# Swapping residues in a nanobody against Geodia barretti glutaminase

The starting design is a 113-residue nanobody that sits against helices and an N-terminal loop of its target, glutaminase from Geodia barretti. All structures and binding effects here are computed, not measured.

Target sequence: MTEPTRFEPVRSPSSPRIGVLALQGSFALHTAVLQRLGIEAVEVRRTPALDGLDGLIIPGGESSTMLKFLLEEDLFEPLRTFHQRGGALYGTCAGTILLARAVQNPAQQSLALLDIEIQRNGYGRQLESHLGATPCPELGEPDLPLVMIRAPIISATGADVHVLAKWRGQPAFVREGRVLATTFHPELTTDTRIHAYFLEVAACIR

Starting nanobody: QVQLQESGGGLVQAGGSLRLSCAASGNIDNLVLMGWYRQAPGKEREFVAAIFLLGSTNYADSVKGRFTISRDNAKNTVYLQMNSLKPEDTAVYYCASGGGKYWGQGTQVTVSS

Co-folded model of the target and the binder:
């Protein structure tokens, strides 16, 4: 393991190396956002693709299907190891479900790398799309656009989880250390600030 | 493809100031990390300053307190304000993306005594 990256480096900073989990769901949308930020993402389907990455995005999609693929491809434990060695993680929607310590309604196994409890069927039986905006002081102006599509609900957060934005009183954008999570889909908007924030976390400057 | 265009170089007396600009264009919204490097005659290119999209900055020790990097994301432009210039700051200044994938053509800064 190389020495940890410092905020005031002796050498010039470099862009972080970022992967996007490409087993199921909307991984191509995340790759497109990263491209707009000048980052060429690695599509991760197998464990060796994790080598040398500073961060990994776990996209939205179907969490039970993604979990099945993680287990079948022997990626479940390697992703946990990636984080234990200092890798940064960002989950959106289904990806947030996979990161949560506790998954309910219905219950599901998870990577358990983010100290939250999450409800998979957060808005009941109705399929809902929400378009809105919410303040996010960490990211400044303008308000953060929200695209929610059958979004899960974060029902509890642990003591070390920072809530960066809320929607209708519920946490929607959270951080614990080097783990970031949204219940909404920034990859479906033109606002790239959440991805840029994740890149700074992965580069160890936040 | 991304193109970087520097401007603002020139001749200035020691103690003076200059402001460099670097406009990025191409098939991108904003580069997440942009910076300035410089190369004096007979020397290796060296890091000067960098700025992330959300405003975090880094500076070489030789310029801290004298140079300020900033950006205007709406214009996709990065600036280097250079104050208290010294003859040792004479160099060609280059704008670059993070990791050095894209480079500008360079702009000459000459500081006379």
């Amino acid at each position: 393991m190389t020495e940890p990256t410092r905020f005031e480096p002796v050498r010039s900073p470099s862009s972080p190396r970022i992967g996007v989990l490409a087993l199921q769901g909307s991984f191509a949308l995340h790759t497109a956002v990263l491209q707009r930020l000048g980052i060429e993402a690695v599509e991760v389907r197998r464990t060796p693709a994790l080598d040398g990455l500073d961060g990994l995005i776990i996209p939205g999609g179907e969490s039970s299907t993604m979990l099945k693929f993680l287990l079948e491809e022997d990626l479940f434990e390697p992703l946990r190891t990636f984080h234990q060695r200092g890798g940064a993680l960002y989950g959106t929607c289904a990806g947030t479900i996979l990161l949560a310590r506790a998954v309910q309604n219905p219950a599901q196994q998870s990577l358990a790398l983010l100290d939250i409890e999450i409800q998979r069927n957060g808005y009941g039986r109705q399929l809902e799309s929400h378009l809105g905006a919410t303040p996010c002081p960490e990211l400044g102006e303008p308000d953060l656009p929200l695209v929610m599509i059958r979004a899960p609900i974060i029902s509890a957060t642990g003591a070390d989880v920072h809530v960066l934005a809320k929607w209708r009183g519920q946490p929607a954008f959270v951080r614990e250390g080097r783990v970031l999570a949204t219940t909404f889909h920034p990859e479906l908007t033109t606002d790239t600030r959440i991805h840029a924030y994740f890149l700074e976390v992965a580069a160890c400057i936040r | 493809q991304v193109q970087l265009q520097e401007s603002g170089g020139g001749l200035v007396q020691a103690g003076g100031s200059l402001r460099l600009s670097c406009a990025a264009s191409g098939n991108i919204d904003n580069l997440v990390l942009m910076g300035w490097y410089r190369q004096a005659p007979g020397k290796e290119r060296e890091f000067v300053a960098a700025i992330f999209l959300l405003g975090s900055t880094n500076y070489a020790d030789s310029v801290k307190g004298r140079f300020t990097i900033s950006r205007d994301n709406a214009k996709n432009t990065v600036y280097l304000q250079m104050n208290s210039l010294k003859p040792e700051d004479t160099a060609v200044y280059y704008c670059a993306s993070g990791g050095g994938k894209y480079w500008g053509q360079g702009t000459q800064v000459t500081v006379s005594s």

Numbering is sequential along each chain, not an antibody scheme. In the binder, CDR1 makes backbone hydrogen bonds to target Arg36 and Leu37, and CDR2 covers the helix around target Glu200. Framework residues Tyr37 and Phe47 meet the target loop around Ser12.

## p.Asp29Phe + p.Ser56Ala

What do phenylalanine in CDR1 and alanine in CDR2 do together?

Predicted affinity falls, and the starting design stays. The swaps remove binder Asp29's salt bridge to target Arg36 and the Ser56 hydroxyl that bonds to target Glu200. Either loss could matter, but no reliable pose emerges.

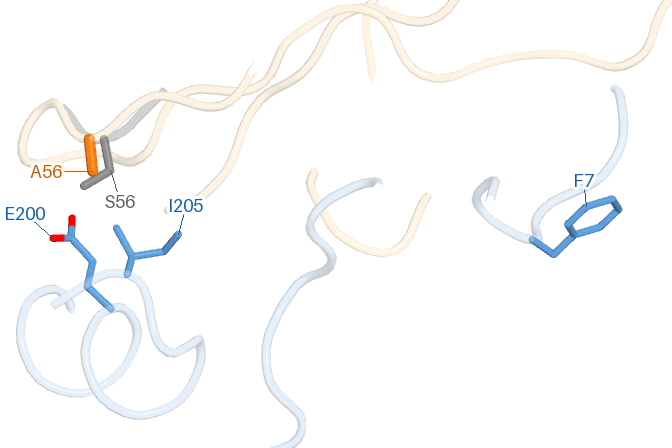
The p.Ser56Ala swap, with the old side chain gray, the new one orange, and target Phe7, Glu200 and Ile205 blue. Throughout, dashed lines are the polar contacts of just the one model drawn; only those that persist from model to model count as bonds in the text.

## p.Asn30Leu

How does leucine fare at CDR1 position 30?

This candidate is a poorer predicted binder and is dropped. Binder Asn30 bonds to target Arg36 through its backbone, which leucine could also do. With the new placement uncertain, the contacts offer no explanation.

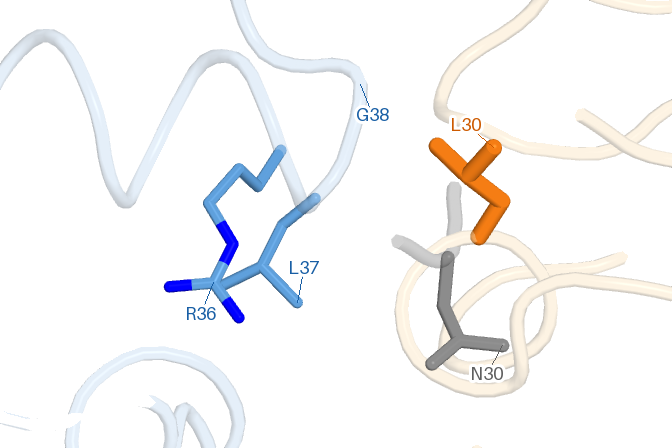
The p.Asn30Leu swap beside target Arg36, Leu37 and Gly38.

## p.Asp29Asn

What if CDR1's aspartate becomes an amide?

Predicted affinity decreases, so Asp29 stays. Asparagine is similar in size but cannot form the salt bridge to target Arg36. This suggests that the charge matters, although the candidate cannot be placed confidently.

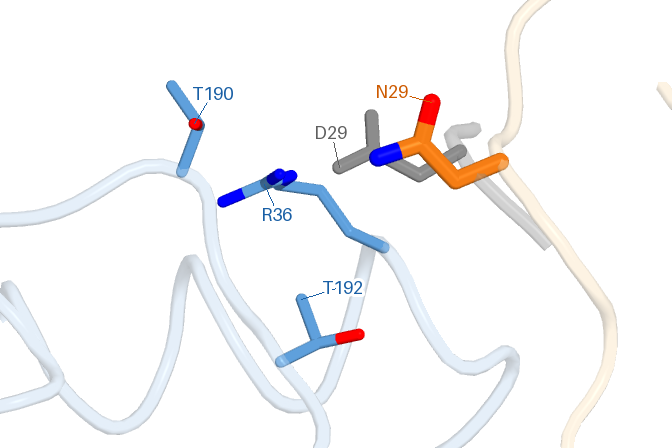
The p.Asp29Asn swap with target Arg36, Thr190 and Thr192.

## p.Leu33Val

Does valine suit CDR1 position 33?

It makes a poorer predicted binder, and leucine stays. Binder Leu33 rests against target Pro13 and Ser14. The shorter valine may fit that loop less well, though its own pose is unresolved.

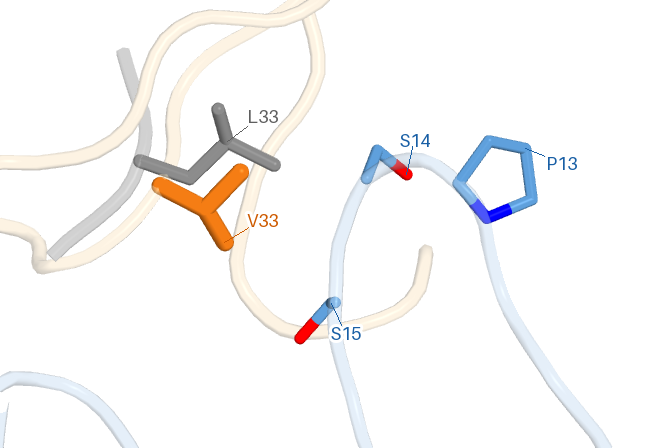
The p.Leu33Val swap near target Pro13, Ser14 and Ser15.

## p.Asn58His

What does histidine do at CDR2 position 58?

Predicted affinity falls, and the swap is discarded. Binder Asn58 lies against target Pro13. A rigid ring might fit awkwardly there, but no dependable structure confirms this.

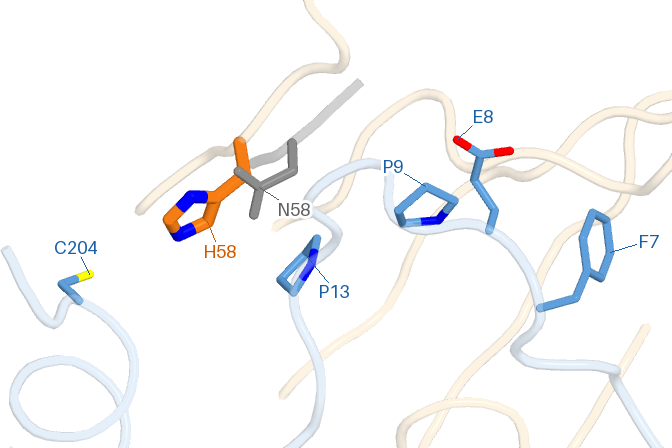
The p.Asn58His swap with target Phe7, Pro13 and Cys204.

## p.Asp29Tyr + p.Gly99Asn

How about tyrosine in CDR1 with asparagine in CDR3?

The pair yields a poorer predicted binder, leaving the starting design in place. Tyrosine forfeits the salt bridge to target Arg36, while asparagine adds a side chain where binder Gly99 grazes target Ser14 and Ser15. The new arrangement is uncertain, and neither swap can be singled out.

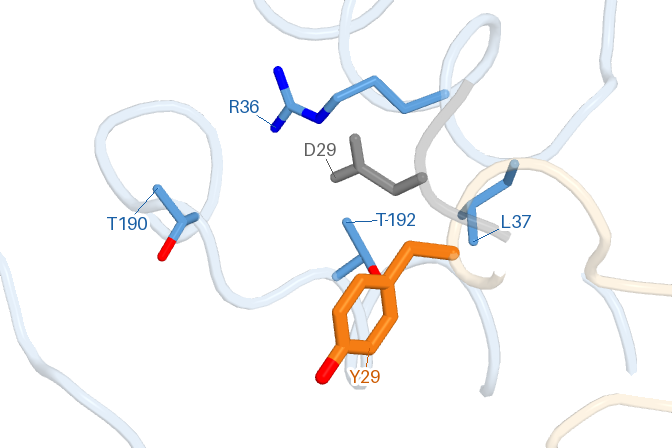
The p.Asp29Tyr swap beside target Arg36, Leu37 and Thr192.

## p.Asn58Lys

What does lysine do at CDR2 position 58?

Predicted affinity rises, making this the best design so far. Lysine leans on target Pro13 as asparagine does, so that contact does not explain the gain. Its flexible, charged side chain may suit the site better than asparagine's amide or histidine's ring.

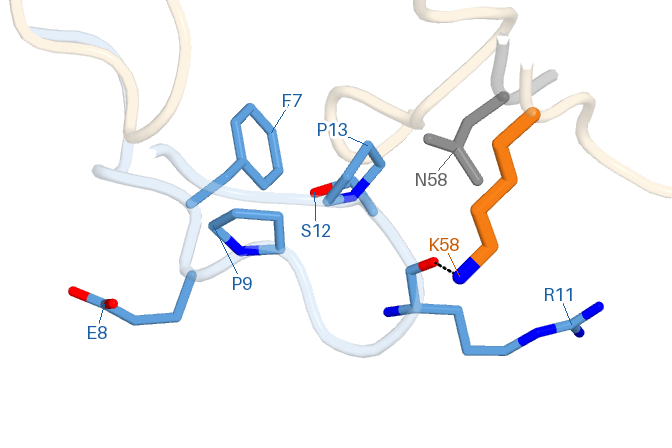
The p.Asn58Lys swap near target Glu8, Ser12 and Pro13.

## p.Leu53Glu

With Lys58 carried forward, how does glutamate fare at CDR2 position 53?

Predicted affinity falls sharply, and the swap is dropped. Binder Leu53 makes a nonpolar contact with target Ala196. Glutamate gives no trustworthy pose, but burying a charge there, one helical turn from target Glu200, is probably costly.

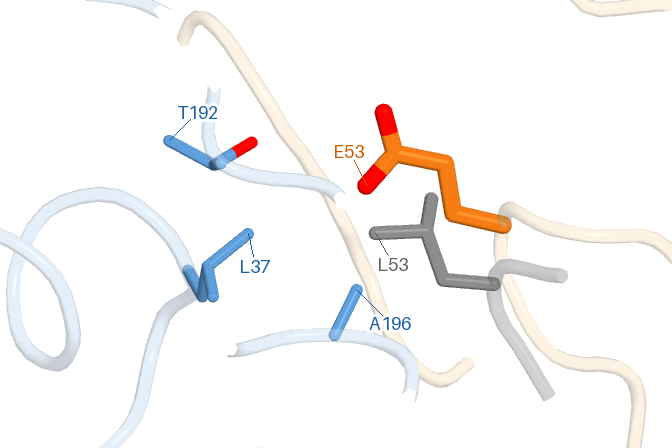
The p.Leu53Glu swap with target Leu37, Thr192 and Ala196.

## p.Asn30Arg

What happens with arginine at CDR1 position 30?

The candidate is a poorer predicted binder and is set aside. The backbone hydrogen bond to target Arg36 survives, so it cannot account for the decline. Repulsion between the two arginines is one possibility, though it would not explain the earlier leucine result.

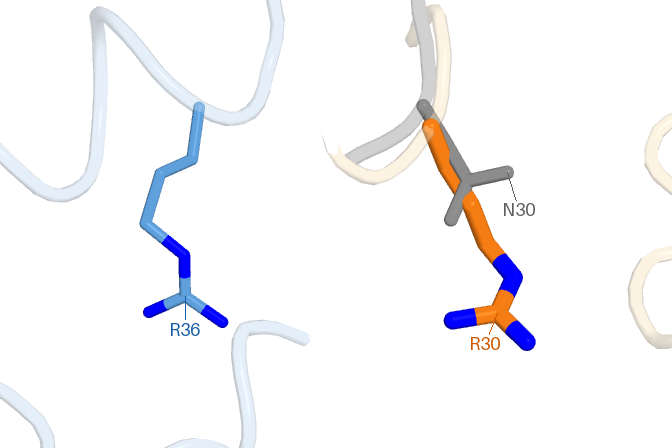
The p.Asn30Arg swap beside target Arg36.

## p.Leu31Gln + p.Leu33Thr

What if two CDR1 leucines become polar?

Predicted affinity decreases steeply, so both leucines stay. Binder Leu31 only brushes target Leu37 and Gly38, while Leu33 sits against target Pro13 and Ser14. Losing nonpolar surface may disturb the interface or CDR1 itself, but the candidate lacks a credible pose and the two effects are inseparable.

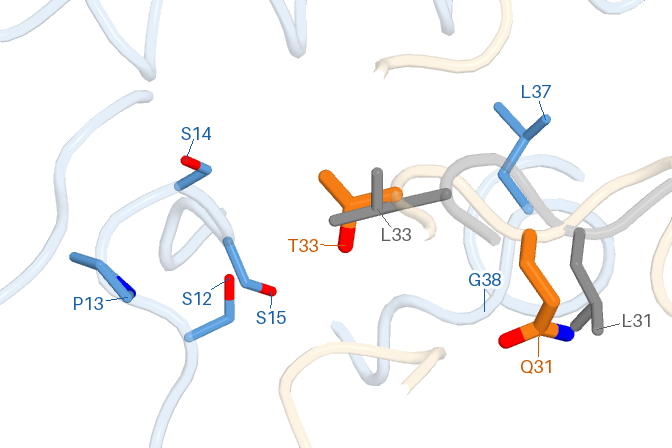
The p.Leu31Gln + p.Leu33Thr swaps near target Pro13, Ser14, Leu37 and Gly38.

## p.Leu33Ile

How does leucine's isomer fare at CDR1 position 33?

It gives a poorer predicted binder and is not kept. Leucine's packing against target Pro13 and Ser14 becomes glancing contact along Pro13 to Pro16, and binder Leu54 loses target Arg206. As with valine, branching next to the backbone may fit this pose less well.

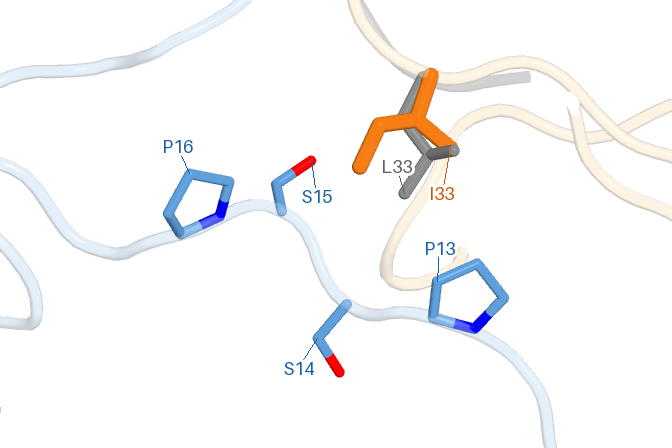
The p.Leu33Ile swap alongside target Pro13 to Pro16.

## p.Leu54Phe

What does an aromatic ring do at CDR2 position 54?

Predicted affinity increases, and Phe54 joins the best design so far. Like leucine, it contacts target Ala196, Tyr197 and Glu200 and bonds to Glu200 through its backbone. It gives up target Arg206 but reaches Leu139 and Arg193, suggesting that the ring fills this patch more completely.

The pose also shifts. CDR1 loses its backbone hydrogen bonds to target Arg36 and Leu37, while binder Asp29 gains packing against target Leu37 and Thr192 and a hydrogen bond to the latter.

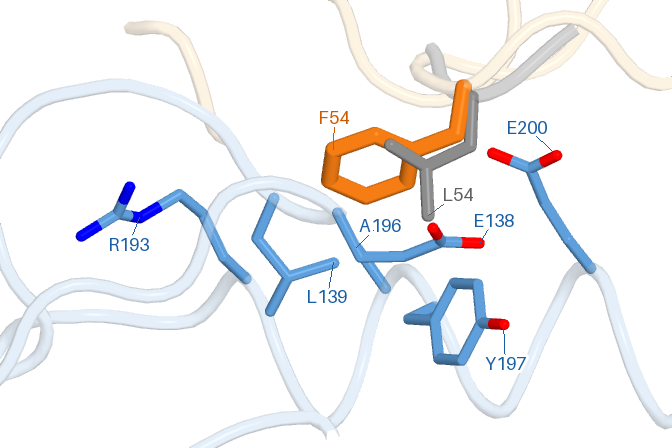
The p.Leu54Phe swap, with the old binder laid onto the new pose, near target Leu139, Arg193, Tyr197 and Glu200.

## p.Gly99Asn

How does asparagine at CDR3 position 99 fare as a single swap?

This candidate is a better predicted binder and is carried forward. Glycine skims target Val10 to Ser12, whereas asparagine skims Val10 and Gly38. Binder Leu33 gains packing with target Ser14, as does binder Tyr37 with target Pro13, while binder Trp103 loses target Val10. The benefit may therefore be indirect.

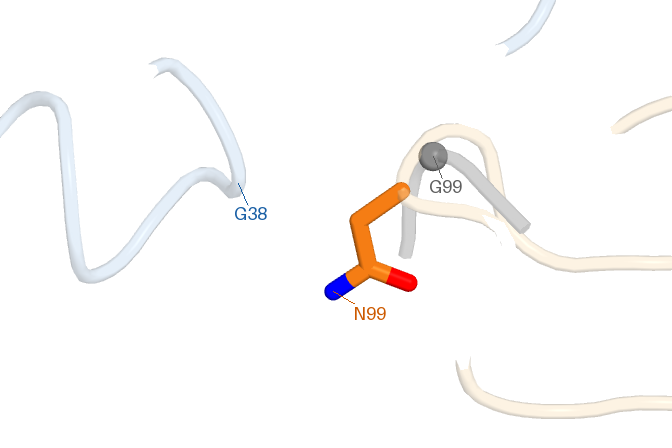
The p.Gly99Asn swap near target Gly38.

## p.Asn30Leu + p.Leu33Ile

What do leucine and isoleucine do together in CDR1?

Predicted affinity rises, and both enter the best design so far. Binder position 30 extends its faint contact from target Arg36 to include Leu37 and Gly38. Position 33 trades packing against target Ser14 and Ser15 for light contact with those residues, Pro16 and Leu199.

Elsewhere, binder Val32, Arg45 and Phe47 pick up target Leu37, Val10 and Ser14, respectively, while binder Phe52 loses target Pro16. Each swap is unfavorable alone in an earlier design, so the pairing, the intervening changes or both may explain the reversal.

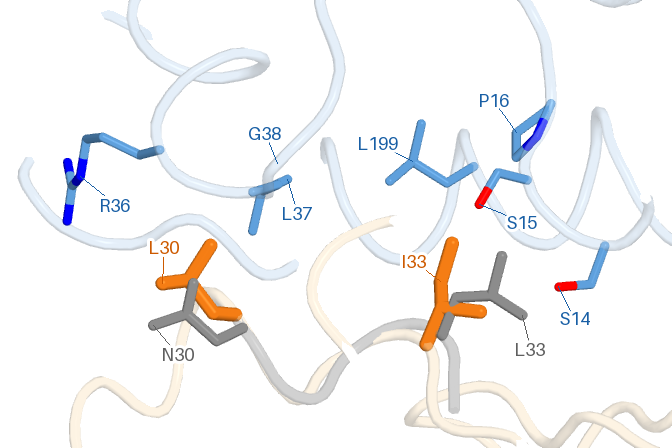
The p.Asn30Leu + p.Leu33Ile swaps with target Ser14 to Pro16, Arg36 to Gly38, and Leu199.

## p.Ile33Val + p.Phe52Leu

What do valine in CDR1 and leucine in CDR2 do together?

They make a far poorer predicted binder, and neither is kept. Valine settles against target Ser14, which isoleucine only grazes. Binder Leu52 retains target Leu199 and Glu200 but loses the ring's contacts with Ala203 and Cys204.

The nanobody shifts, gaining contacts with target Pro13, Ser14 and Glu200 while losing packing with Val10, Thr192 and Cys204. Reduced coverage of the helix is a plausible cause, though neither swap is isolated here.

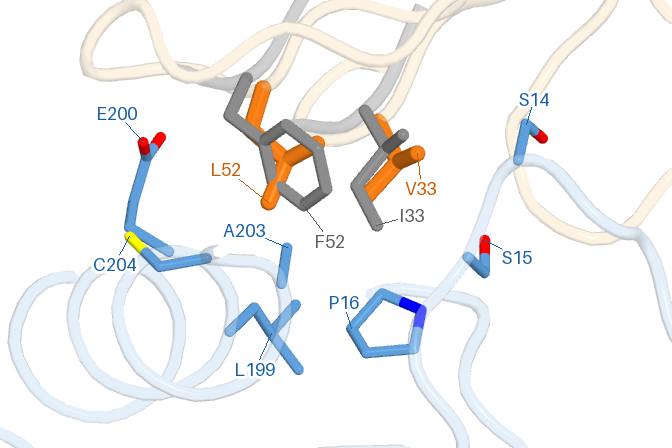
The p.Ile33Val + p.Phe52Leu swaps near target Ser14, Leu199, Glu200, Ala203 and Cys204.

## What does this target want from a binder?

The best design overall carries p.Asn30Leu + p.Leu33Ile + p.Leu54Phe + p.Asn58Lys + p.Gly99Asn. It is a far better predicted binder than the start, with a confidently modelled interface.

Final nanobody: QVQLQESGGGLVQAGGSLRLSCAASGNIDLLVIMGWYRQAPGKEREFVAAIFLFGSTKYADSVKGRFTISRDNAKNTVYLQMNSLKPEDTAVYYCASGNGKYWGQGTQVTVSS

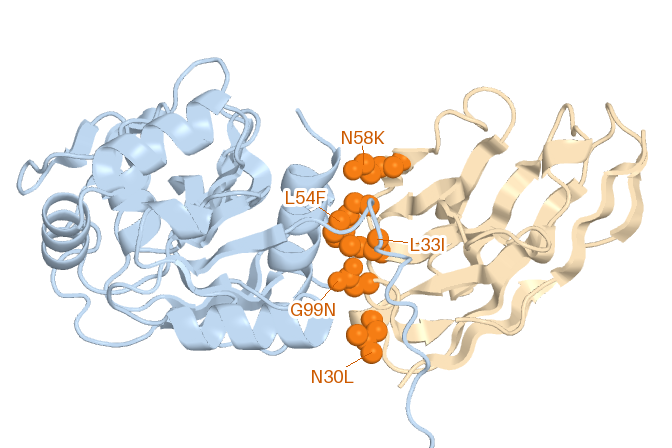
The whole final complex, with the target pale blue, the binder pale orange and side chains that differ from the start as orange spheres.

The predictions favor an aromatic CDR2 against the target's helix from Arg193 to Cys204. Binder Phe52 and Phe54 supply the packing, while the backbone of positions 54 to 56 and the Ser56 hydroxyl bond to target Glu200. Lysine is preferred at binder position 58, where it ultimately bonds to the backbone of target Ala203.

In CDR1, they favor an acidic Asp29 facing target Arg36 and Thr192, and nonpolar Val32 against target Leu37 and Ala196. Binder Leu30 and Ile33 are supported only as a pair in the later design. Framework Tyr37, Arg45, Phe47 and Trp103 hold the target's N-terminal loop, aided by a hydrogen bond from binder Asn99 to target Ser15.

The predictions disfavor removing the charge at binder position 29, or placing arginine at 30, glutamate at 53 or histidine at 58. They also weigh against making positions 31 and 33 polar together, or shrinking 33 and 52 together.